The target is primosomal replication protein N from Gammaproteobacteria.

Target sequence: MAENSSVLTGTLCTSPRKKISPAGIPHTYIVMDHRSQQVEAGFPREIYCRMTVVISGKENQITNNKLVKGSNIKASGYLVWHQGRNGSPKIVLHAHSIELMN

Starting antibody Fv, each chain numbered sequentially: VH: QVQLQQPGAEVVKPGASVRLSCKASGYDIDDHHMNWVKQRPGQGLEWIGNIYAELDVANHNEKFKSKATLTADTSSSTAYMQLSSLTSDDSAVYYCARFNNTQARWDYWGQGTTLTVSS VL: DVQMTQSPASLSVSVGETVTITCRASENIRTFLAWYQQKQGKSPQLLVYAASSLEAGVPSRFSGSGSGTQYSLKINSLQSEDFGSYYCQHLFTSDYTFGSGTKLEIK

Structure prediction before any mutation:
Amino acid sequence: MAENSSVLTGTLCTSPRKKISPAGIPHTYIVMDHRSQQVEAGFPREIYCRMTVVISGKENQITNNKLVKGSNIKASGYLVWHQGRNGSPKIVLHAHSIELMN
Amino acid sequence: QVQLQQPGAEVVKPGASVRLSCKASGYDIDDHHMNWVKQRPGQGLEWIGNIYAELDVANHNEKFKSKATLTADTSSSTAYMQLSSLTSDDSAVYYCARFNNTQARWDYWGQGTTLTVSS
Amino acid sequence: DVQMTQSPASLSVSVGETVTITCRASENIRTFLAWYQQKQGKSPQLLVYAASSLEAGVPSRFSGSGSGTQYSLKINSLQSEDFGSYYCQHLFTSDYTFGSGTKLEIK
Repeated sequence: MAENSSVLTGTLCTSPRKKISPAGIPHTYIVMDHRSQQVEAGFPREIYCRMTVVISGKENQITNNKLVKGSNIKASGYLVWHQGRNGSPKIVLHAHSIELMN
Repeated sequence: QVQLQQPGAEVVKPGASVRLSCKASGYDIDDHHMNWVKQRPGQGLEWIGNIYAELDVANHNEKFKSKATLTADTSSSTAYMQLSSLTSDDSAVYYCARFNNTQARWDYWGQGTTLTVSS
Repeated sequence: DVQMTQSPASLSVSVGETVTITCRASENIRTFLAWYQQKQGKSPQLLVYAASSLEAGVPSRFSGSGSGTQYSLKINSLQSEDFGSYYCQHLFTSDYTFGSGTKLEIK
């Protein structure tokens, strides 16, 4: 079975933006900054990742309503390529769960 | 290549509003976030805020929250900053600058618009 | 918000000398720090990002260093084109505060 499972912690650098698809499905878009220190081949490395996260479906609306700029979150989901207007690829985290962290 | 084009100068009267533009070329403005910076004559750099064009969401330095309105028009690849209730304190050079979303750095700057607020 | 304290405010030096400019952050910014050069009448230009990485096209006489709360920009063997103003900036949180600047003048 193919696997695409990603977990990312970070801080929201935007207020959430909500959109509703033609089928009536809510989507919440956020941008988060991930910063961590990882060990690669025995050496410490500072890691930065600014990630767009989309949260879809009515099940997530309660947590989504609590999200504000500066919220610390843990997003769990899968990675999807999105294509921009000029054909520039962009990786987006499609989250199936969001956890507020302190 | 990436370019951020700003008008060179604007002259306006006190109490008016002005909309400054920053036209981006060489990349998709949905992919990298746009910042605005104020510099009064002989002074340092102040971050005003930014616009996340793909989400139409702006963030502000608290000092500028009621002064500046940040927007973007993705079809024209242009970011805008409207400054309201202008006073002489708003006379400054205003820069746009791109935050590179992949590398956490401000890699390109516009040439700046000199705003003069005078009677 | 992260506060950035930059020193000195100005320097008067000769071509060929070595200069060090410092920047202190009010909290650990984990090398998310940039240095900019601004020549009179021009926009700022990125010199160094991530505390020590040189932007493409920047001469090797420029170097950045530091970690935690203390950061430095060093210019070896100053050239005439290096005179102008220098600013540090943190990029650790989304408030993007700049240092107050250092004006580098010909002695």

Everything we say about binding, structures and outcomes alike, is computed rather than measured.

We begin with L:S94G and L:Y96W in CDR-L3; H: and L: mark heavy and light chains, and unprefixed residues are the target's. L:Ser94 grazes Cys13, Asp33, Arg50 and Lys69, while L:Tyr96 hydrogen-bonds to Arg50. This candidate scores far below the starting design, which remains our baseline. No reliable binding mode emerges. Tryptophan lacks the hydroxyl and glycine loosens the loop, so either could be responsible.

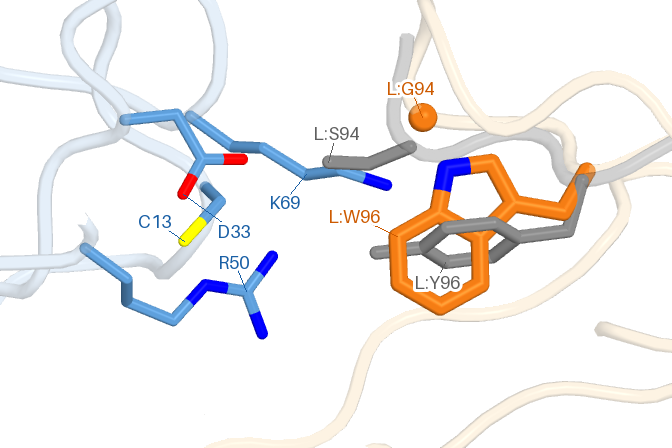
L:S94G and L:Y96W overlaid on the baseline pose near Cys13, Asp33, Arg50 and Lys69, with old side chains gray, new ones orange and target residues blue. In every panel, a dashed line is a polar contact in that particular model; the text goes by what most predictions agree on, which may be fewer bonds.

Next come H:H33F, H:N59E and H:F99Y, one in each heavy CDR. H:His33 hydrogen-bonds to Arg50, H:Asn59 rests against Lys69, and H:Phe99 lies on Tyr48 and Arg50. The trio scores above the baseline and replaces it. H:Phe33 now covers Thr14, Val31 and Arg50, H:Glu59 hydrogen-bonds to Ser15, and H:Tyr99 adds a bond to Tyr48. Broader packing and new bonds plausibly outweigh a lost H:Asp56–Arg17 salt bridge, though we cannot divide the credit.

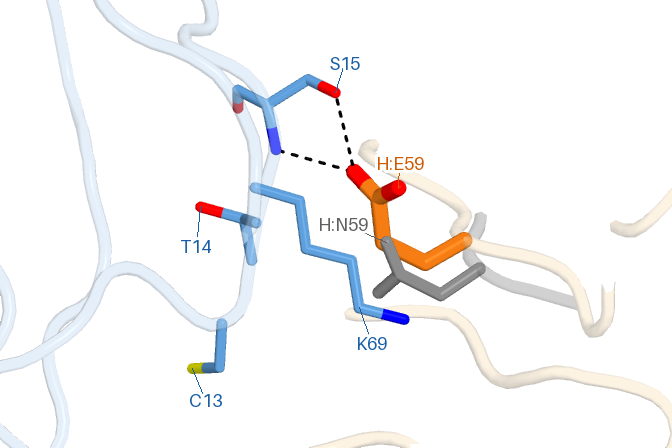
H:N59E beside Cys13, Thr14, Ser15 and Lys69.

Now take H:E59R with L:F32L. The glutamate holds Ser15 and touches Thr14 and Lys69; L:Phe32, in CDR-L1, meets Arg35 and Tyr48. The score falls far below the baseline, and the antibody cannot be placed with confidence. Arginine may repel Lys69, and leucine offers Arg35 no aromatic face.

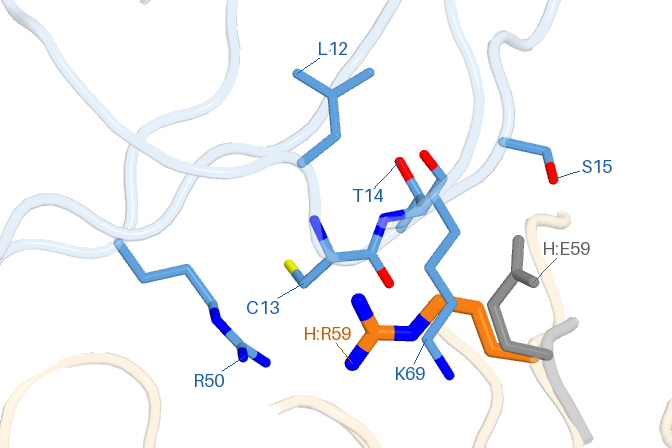
H:E59R overlaid on the baseline pose near Ser15, Arg50 and Lys69.

H:D30E lengthens a CDR-H1 acid that pairs with Arg85, and H:L55M changes a CDR-H2 residue lying on Tyr29. Together they score below the baseline. Methionine additionally reaches Val31, but H:Glu30 touches Arg85 without a salt bridge, and H:Asp31 loses its bridge to Lys90. Those losses may outweigh the extra packing.

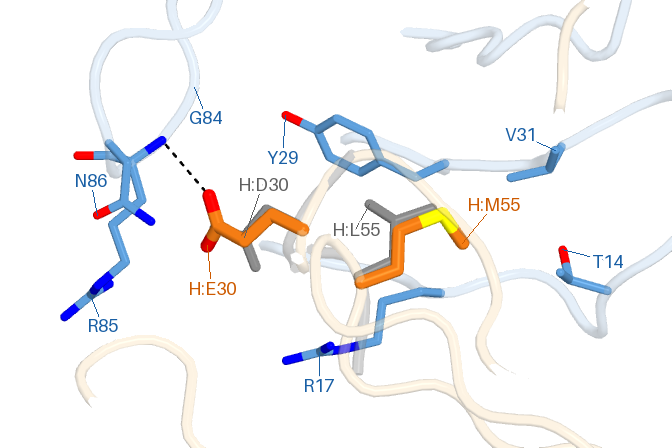
H:L55M and H:D30E with Tyr29, Val31 and Arg85.

What about L:S53N and L:S94T? L:Ser53, in CDR-L2, has no lasting target contact, while L:Ser94 touches Cys13 and bonds to Lys69 through its backbone. The candidate scores about level, so the baseline stays. The asparagine also sits idle, and threonine keeps both partners, as we might expect of another small hydroxyl residue.

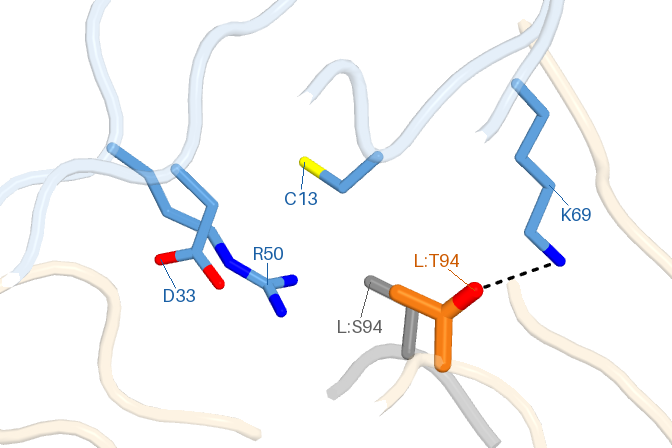
L:S94T near Cys13 and Lys69.

The next edits are H:Y52R, L:F32N and L:F92L. H:Tyr52, in CDR-H2, rests on Val31, and both light-chain phenylalanines lie against Arg35. This one lands far below the baseline, with no dependable pose. Removing three rings together may strip away too much packing, and the arginine brings positive charge toward Lys90.

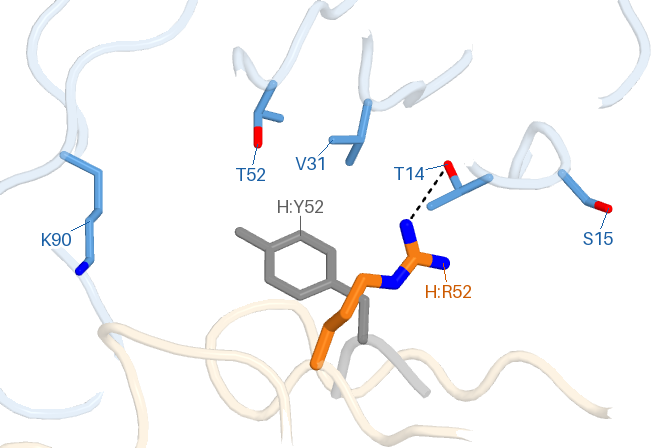
H:Y52R near Thr14, Val31 and Lys90.

Within CDR-H2, H:V57I enlarges a residue touching Thr14, and H:E59N changes the one holding Ser15. The pair scores below the baseline. Isoleucine reaches Arg17, but asparagine keeps only Thr14 and the bond to Ser15's backbone. Probably it is too short to engage Ser15 and Lys69 as glutamate does.

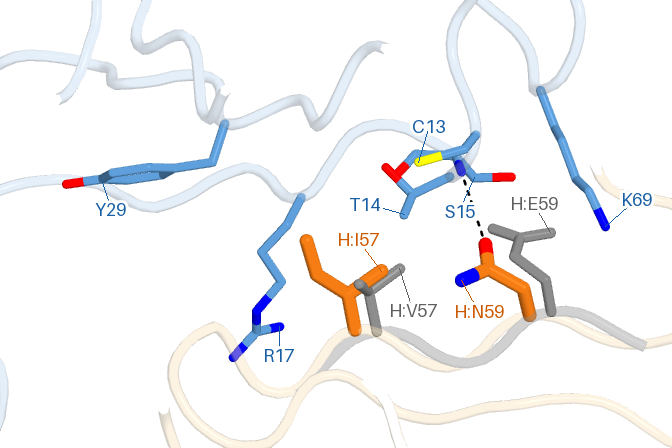
H:E59N and H:V57I with Thr14, Ser15, Arg17 and Lys69.

Consider H:D31E and H:Y99F. The aspartate bonds to Ser88 and pairs with Lys90; the tyrosine bonds to Tyr48 and lies against it and Arg50. The score is essentially unchanged, and we keep the baseline. The Lys90 bridge and the Tyr48 bond disappear, yet phenylalanine preserves the packing, suggesting that the hydroxyl is dispensable here.

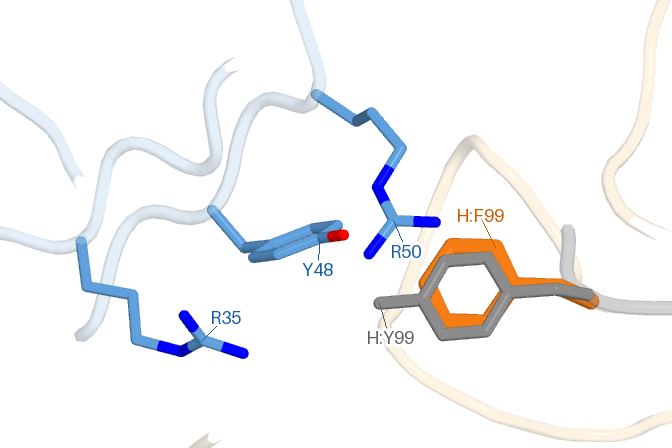
H:Y99F with Arg35, Tyr48 and Arg50.

H:N101S shortens a CDR-H3 residue touching Arg50, while L:L91F enlarges one whose backbone bonds to Arg35. Their score is far below the baseline's, and the prediction settles on no trustworthy arrangement. A bulky ring might displace that backbone, but the contacts cannot tell us.

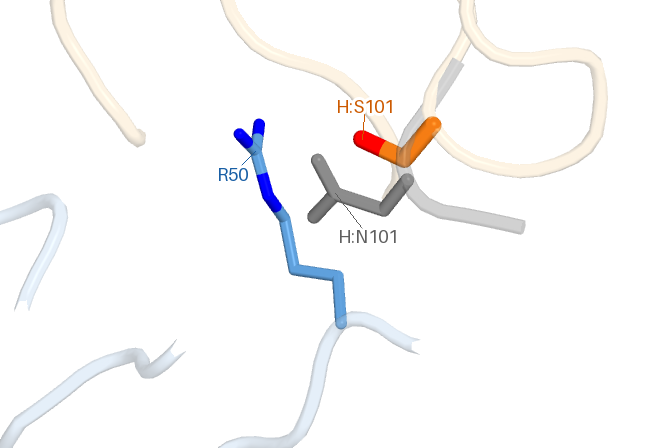
H:N101S beside Arg50.

Now we have H:D28P, where the CDR-H1 aspartate only brushes Asn86 and Ser88, and H:Y99G, at the ring on Tyr48 and Arg50. The candidate scores below the baseline. Proline brushes the same residues, glycine makes no lasting contact, and H:Asp30 and H:Thr74 lose their bonds to Arg85. Since phenylalanine was tolerated at H:99, the missing ring is the likelier cost.

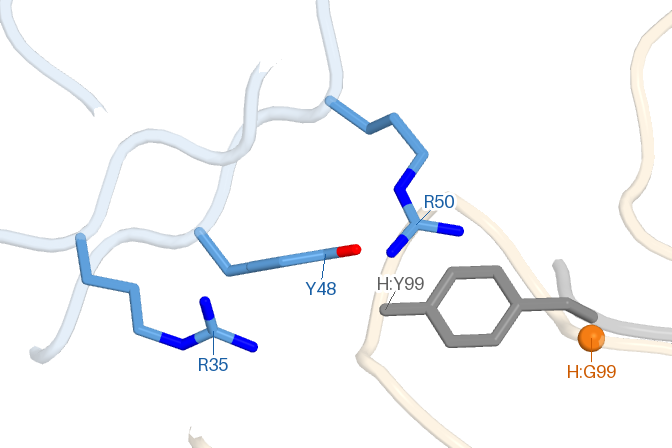
H:Y99G with Arg35, Tyr48 and Arg50.

H:D28K, H:Y52V and H:E59Y alter, respectively, that slight contact with Asn86 and Ser88, the packing on Val31, and the hold on Ser15. They score far below the baseline and yield no credible pose. Losing two acids and gaining a lysine probably suits this basic surface poorly, and valine may leave a gap.

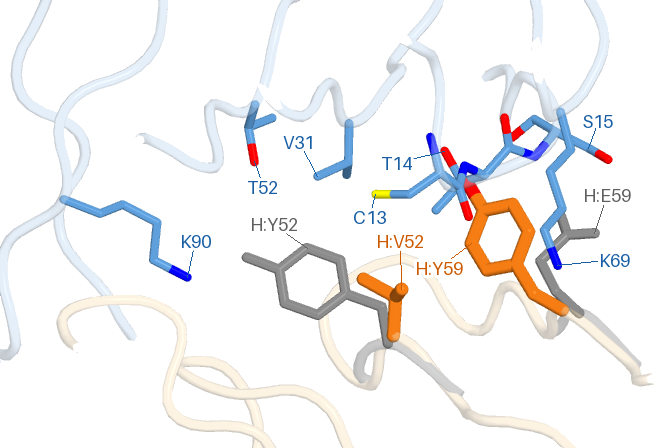
H:E59Y and H:Y52V overlaid on the baseline pose near Ser15, Val31 and Lys69.

Then come H:F33G, H:E54M and H:T102A. H:Phe33 covers Thr14, Val31 and Arg50, whereas H:Glu54 only skims Lys19 and Lys90, and H:Thr102 skims Tyr48. The result scores far below the baseline. Methionine settles against Lys90, alanine still skims Tyr48, and H:Tyr52 picks up Thr14 and Arg50. Glycine, however, holds nothing, so the cavity it leaves is our main suspect.

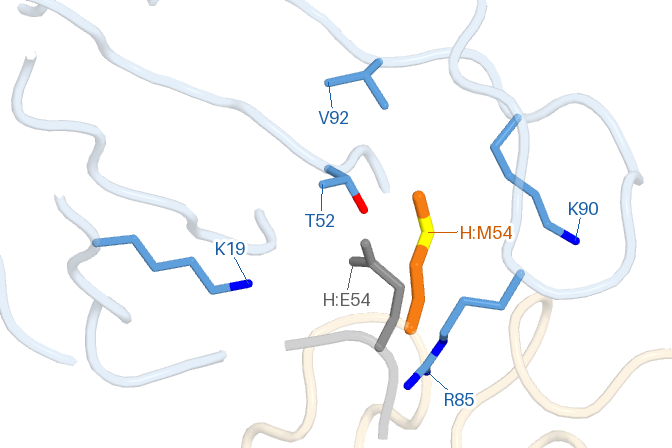
H:E54M near Lys19, Arg85 and Lys90.

H:D28P returns, at the edge of Asn86 and Ser88, this time with H:A104P, where a CDR-H3 alanine touches Tyr48. Scoring above the baseline, this candidate takes its place. The prolines lie on Asn86 and Tyr48 respectively. H:Asp31 gains a bond to Asn86 and H:Glu54 one to Arg85's backbone, although H:Asp30 and H:Thr74 lose theirs to Arg85. Proline restricts the backbone, so either edit may steady its loop in a useful shape.

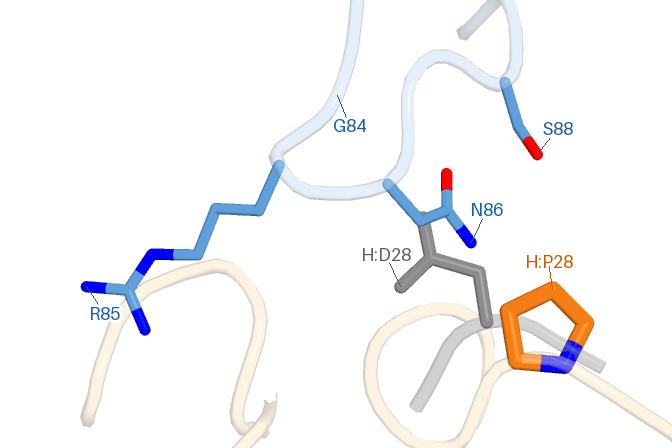
H:D28P beside Gly84, Arg85, Asn86 and Ser88.

On this background we see H:V57L, at the Thr14 contact, with H:E59N, at the Ser15 bonds. The score drops below the baseline. Leucine reaches Arg17, but asparagine retains only Thr14. Both candidates restoring H:Asn59 lose ground, which points to the glutamate, although each also enlarges H:57.

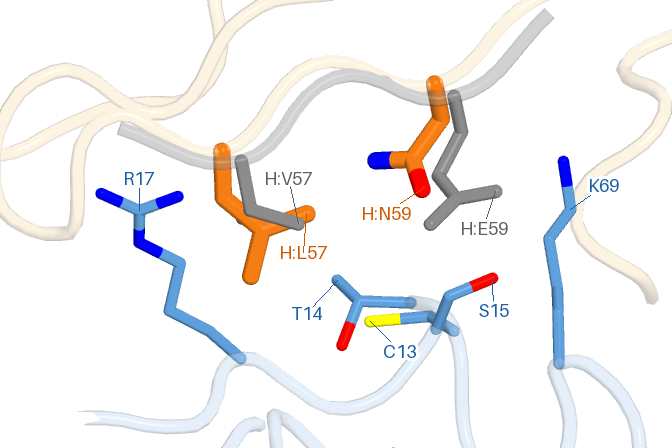
H:E59N and H:V57L with Thr14, Ser15, Arg17 and Lys69.

Next, H:E54D shortens an acid lying against Gly84, Arg85 and Lys90, and L:F92P replaces a ring on Arg35. This pair scores above the baseline and is carried forward. H:Asp54 forms a salt bridge with Lys90, and H:Glu59 gains one with Lys69, while the H:Asp31–Lys90 and L:Arg30–Glu46 bridges go. L:Pro92 gives up the packing but keeps the backbone bond to Arg35. A better-placed charge, a stiffer loop, or both could explain the gain.

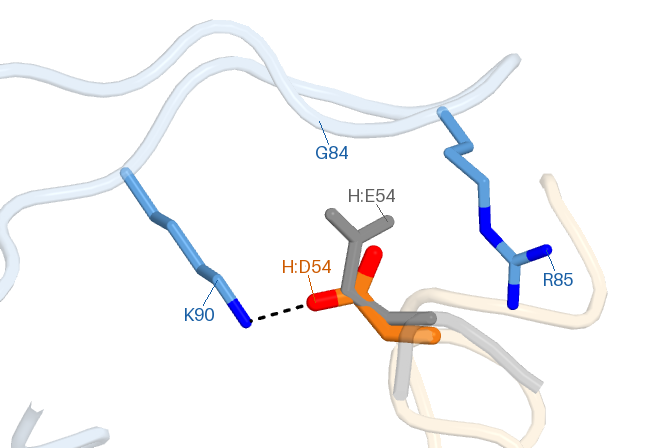
H:E54D with Gly84, Arg85 and Lys90.

H:R105K changes a CDR-H3 residue without lasting target contact, and L:L91V trims one whose backbone bonds to Arg35. The candidate scores below the baseline. Lysine stays unengaged and valine keeps the bond, but H:Tyr99 trades a bond to Arg50 for one to Arg35, and H:Asp31 releases Ser88. The effect may be indirect, through the way the loops support each other.

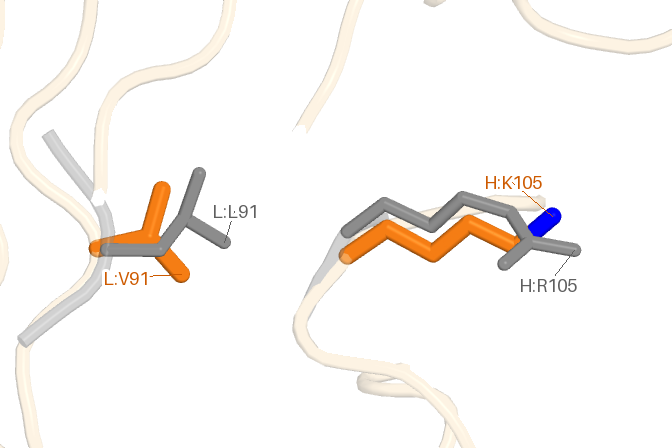
L:L91V and H:R105K, with no target residue close enough to draw.

Our best design therefore carries H:D28P, H:H33F, H:E54D, H:N59E, H:F99Y, H:A104P and L:F92P. It scores far above the start, with a confidently predicted interface.

Final sequence: VH: QVQLQQPGAEVVKPGASVRLSCKASGYPIDDHFMNWVKQRPGQGLEWIGNIYADLDVAEHNEKFKSKATLTADTSSSTAYMQLSSLTSDDSAVYYCARYNNTQPRWDYWGQGTTLTVSS VL: DVQMTQSPASLSVSVGETVTITCRASENIRTFLAWYQQKQGKSPQLLVYAASSLEAGVPSRFSGSGSGTQYSLKINSLQSEDFGSYYCQHLPTSDYTFGSGTKLEIK

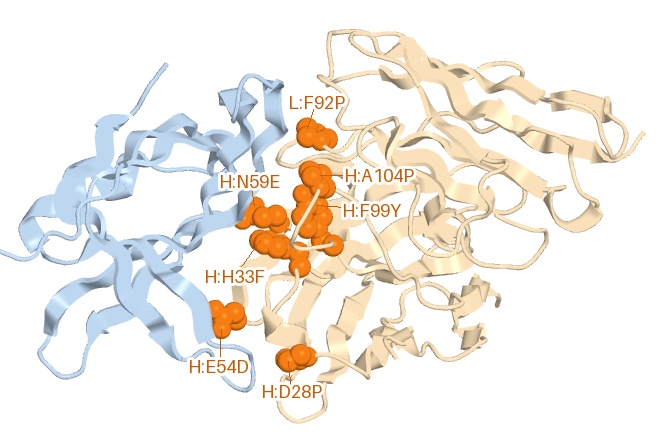
The final complex, target pale blue and binder pale orange, with side chains changed from the start as orange spheres.

So what does this target want? Remembering that every edit came with others, the predictions favor aromatic rings against its strands: H:Phe33 over Val31 and Arg50, H:Tyr52 on Val31, tyrosine or phenylalanine at H:99 against Tyr48 and Arg50, and L:Phe32 on Arg35. They favor acids facing its lysines, with glutamate at H:59 reaching Ser15 and Lys69, and the shorter aspartate at H:54 meeting Lys90.

In CDR-L3, they favor keeping L:Leu91, the backbone bonds to Arg35, and the L:Tyr96 bond to Arg50. Proline suits H:28, H:104 and L:92, while L:53 and L:94 tolerate conservative changes. The predictions argue against glycine in place of interface rings, new positive charge near Lys69 or Lys90, and extra packing that comes at the expense of well-placed polar bonds.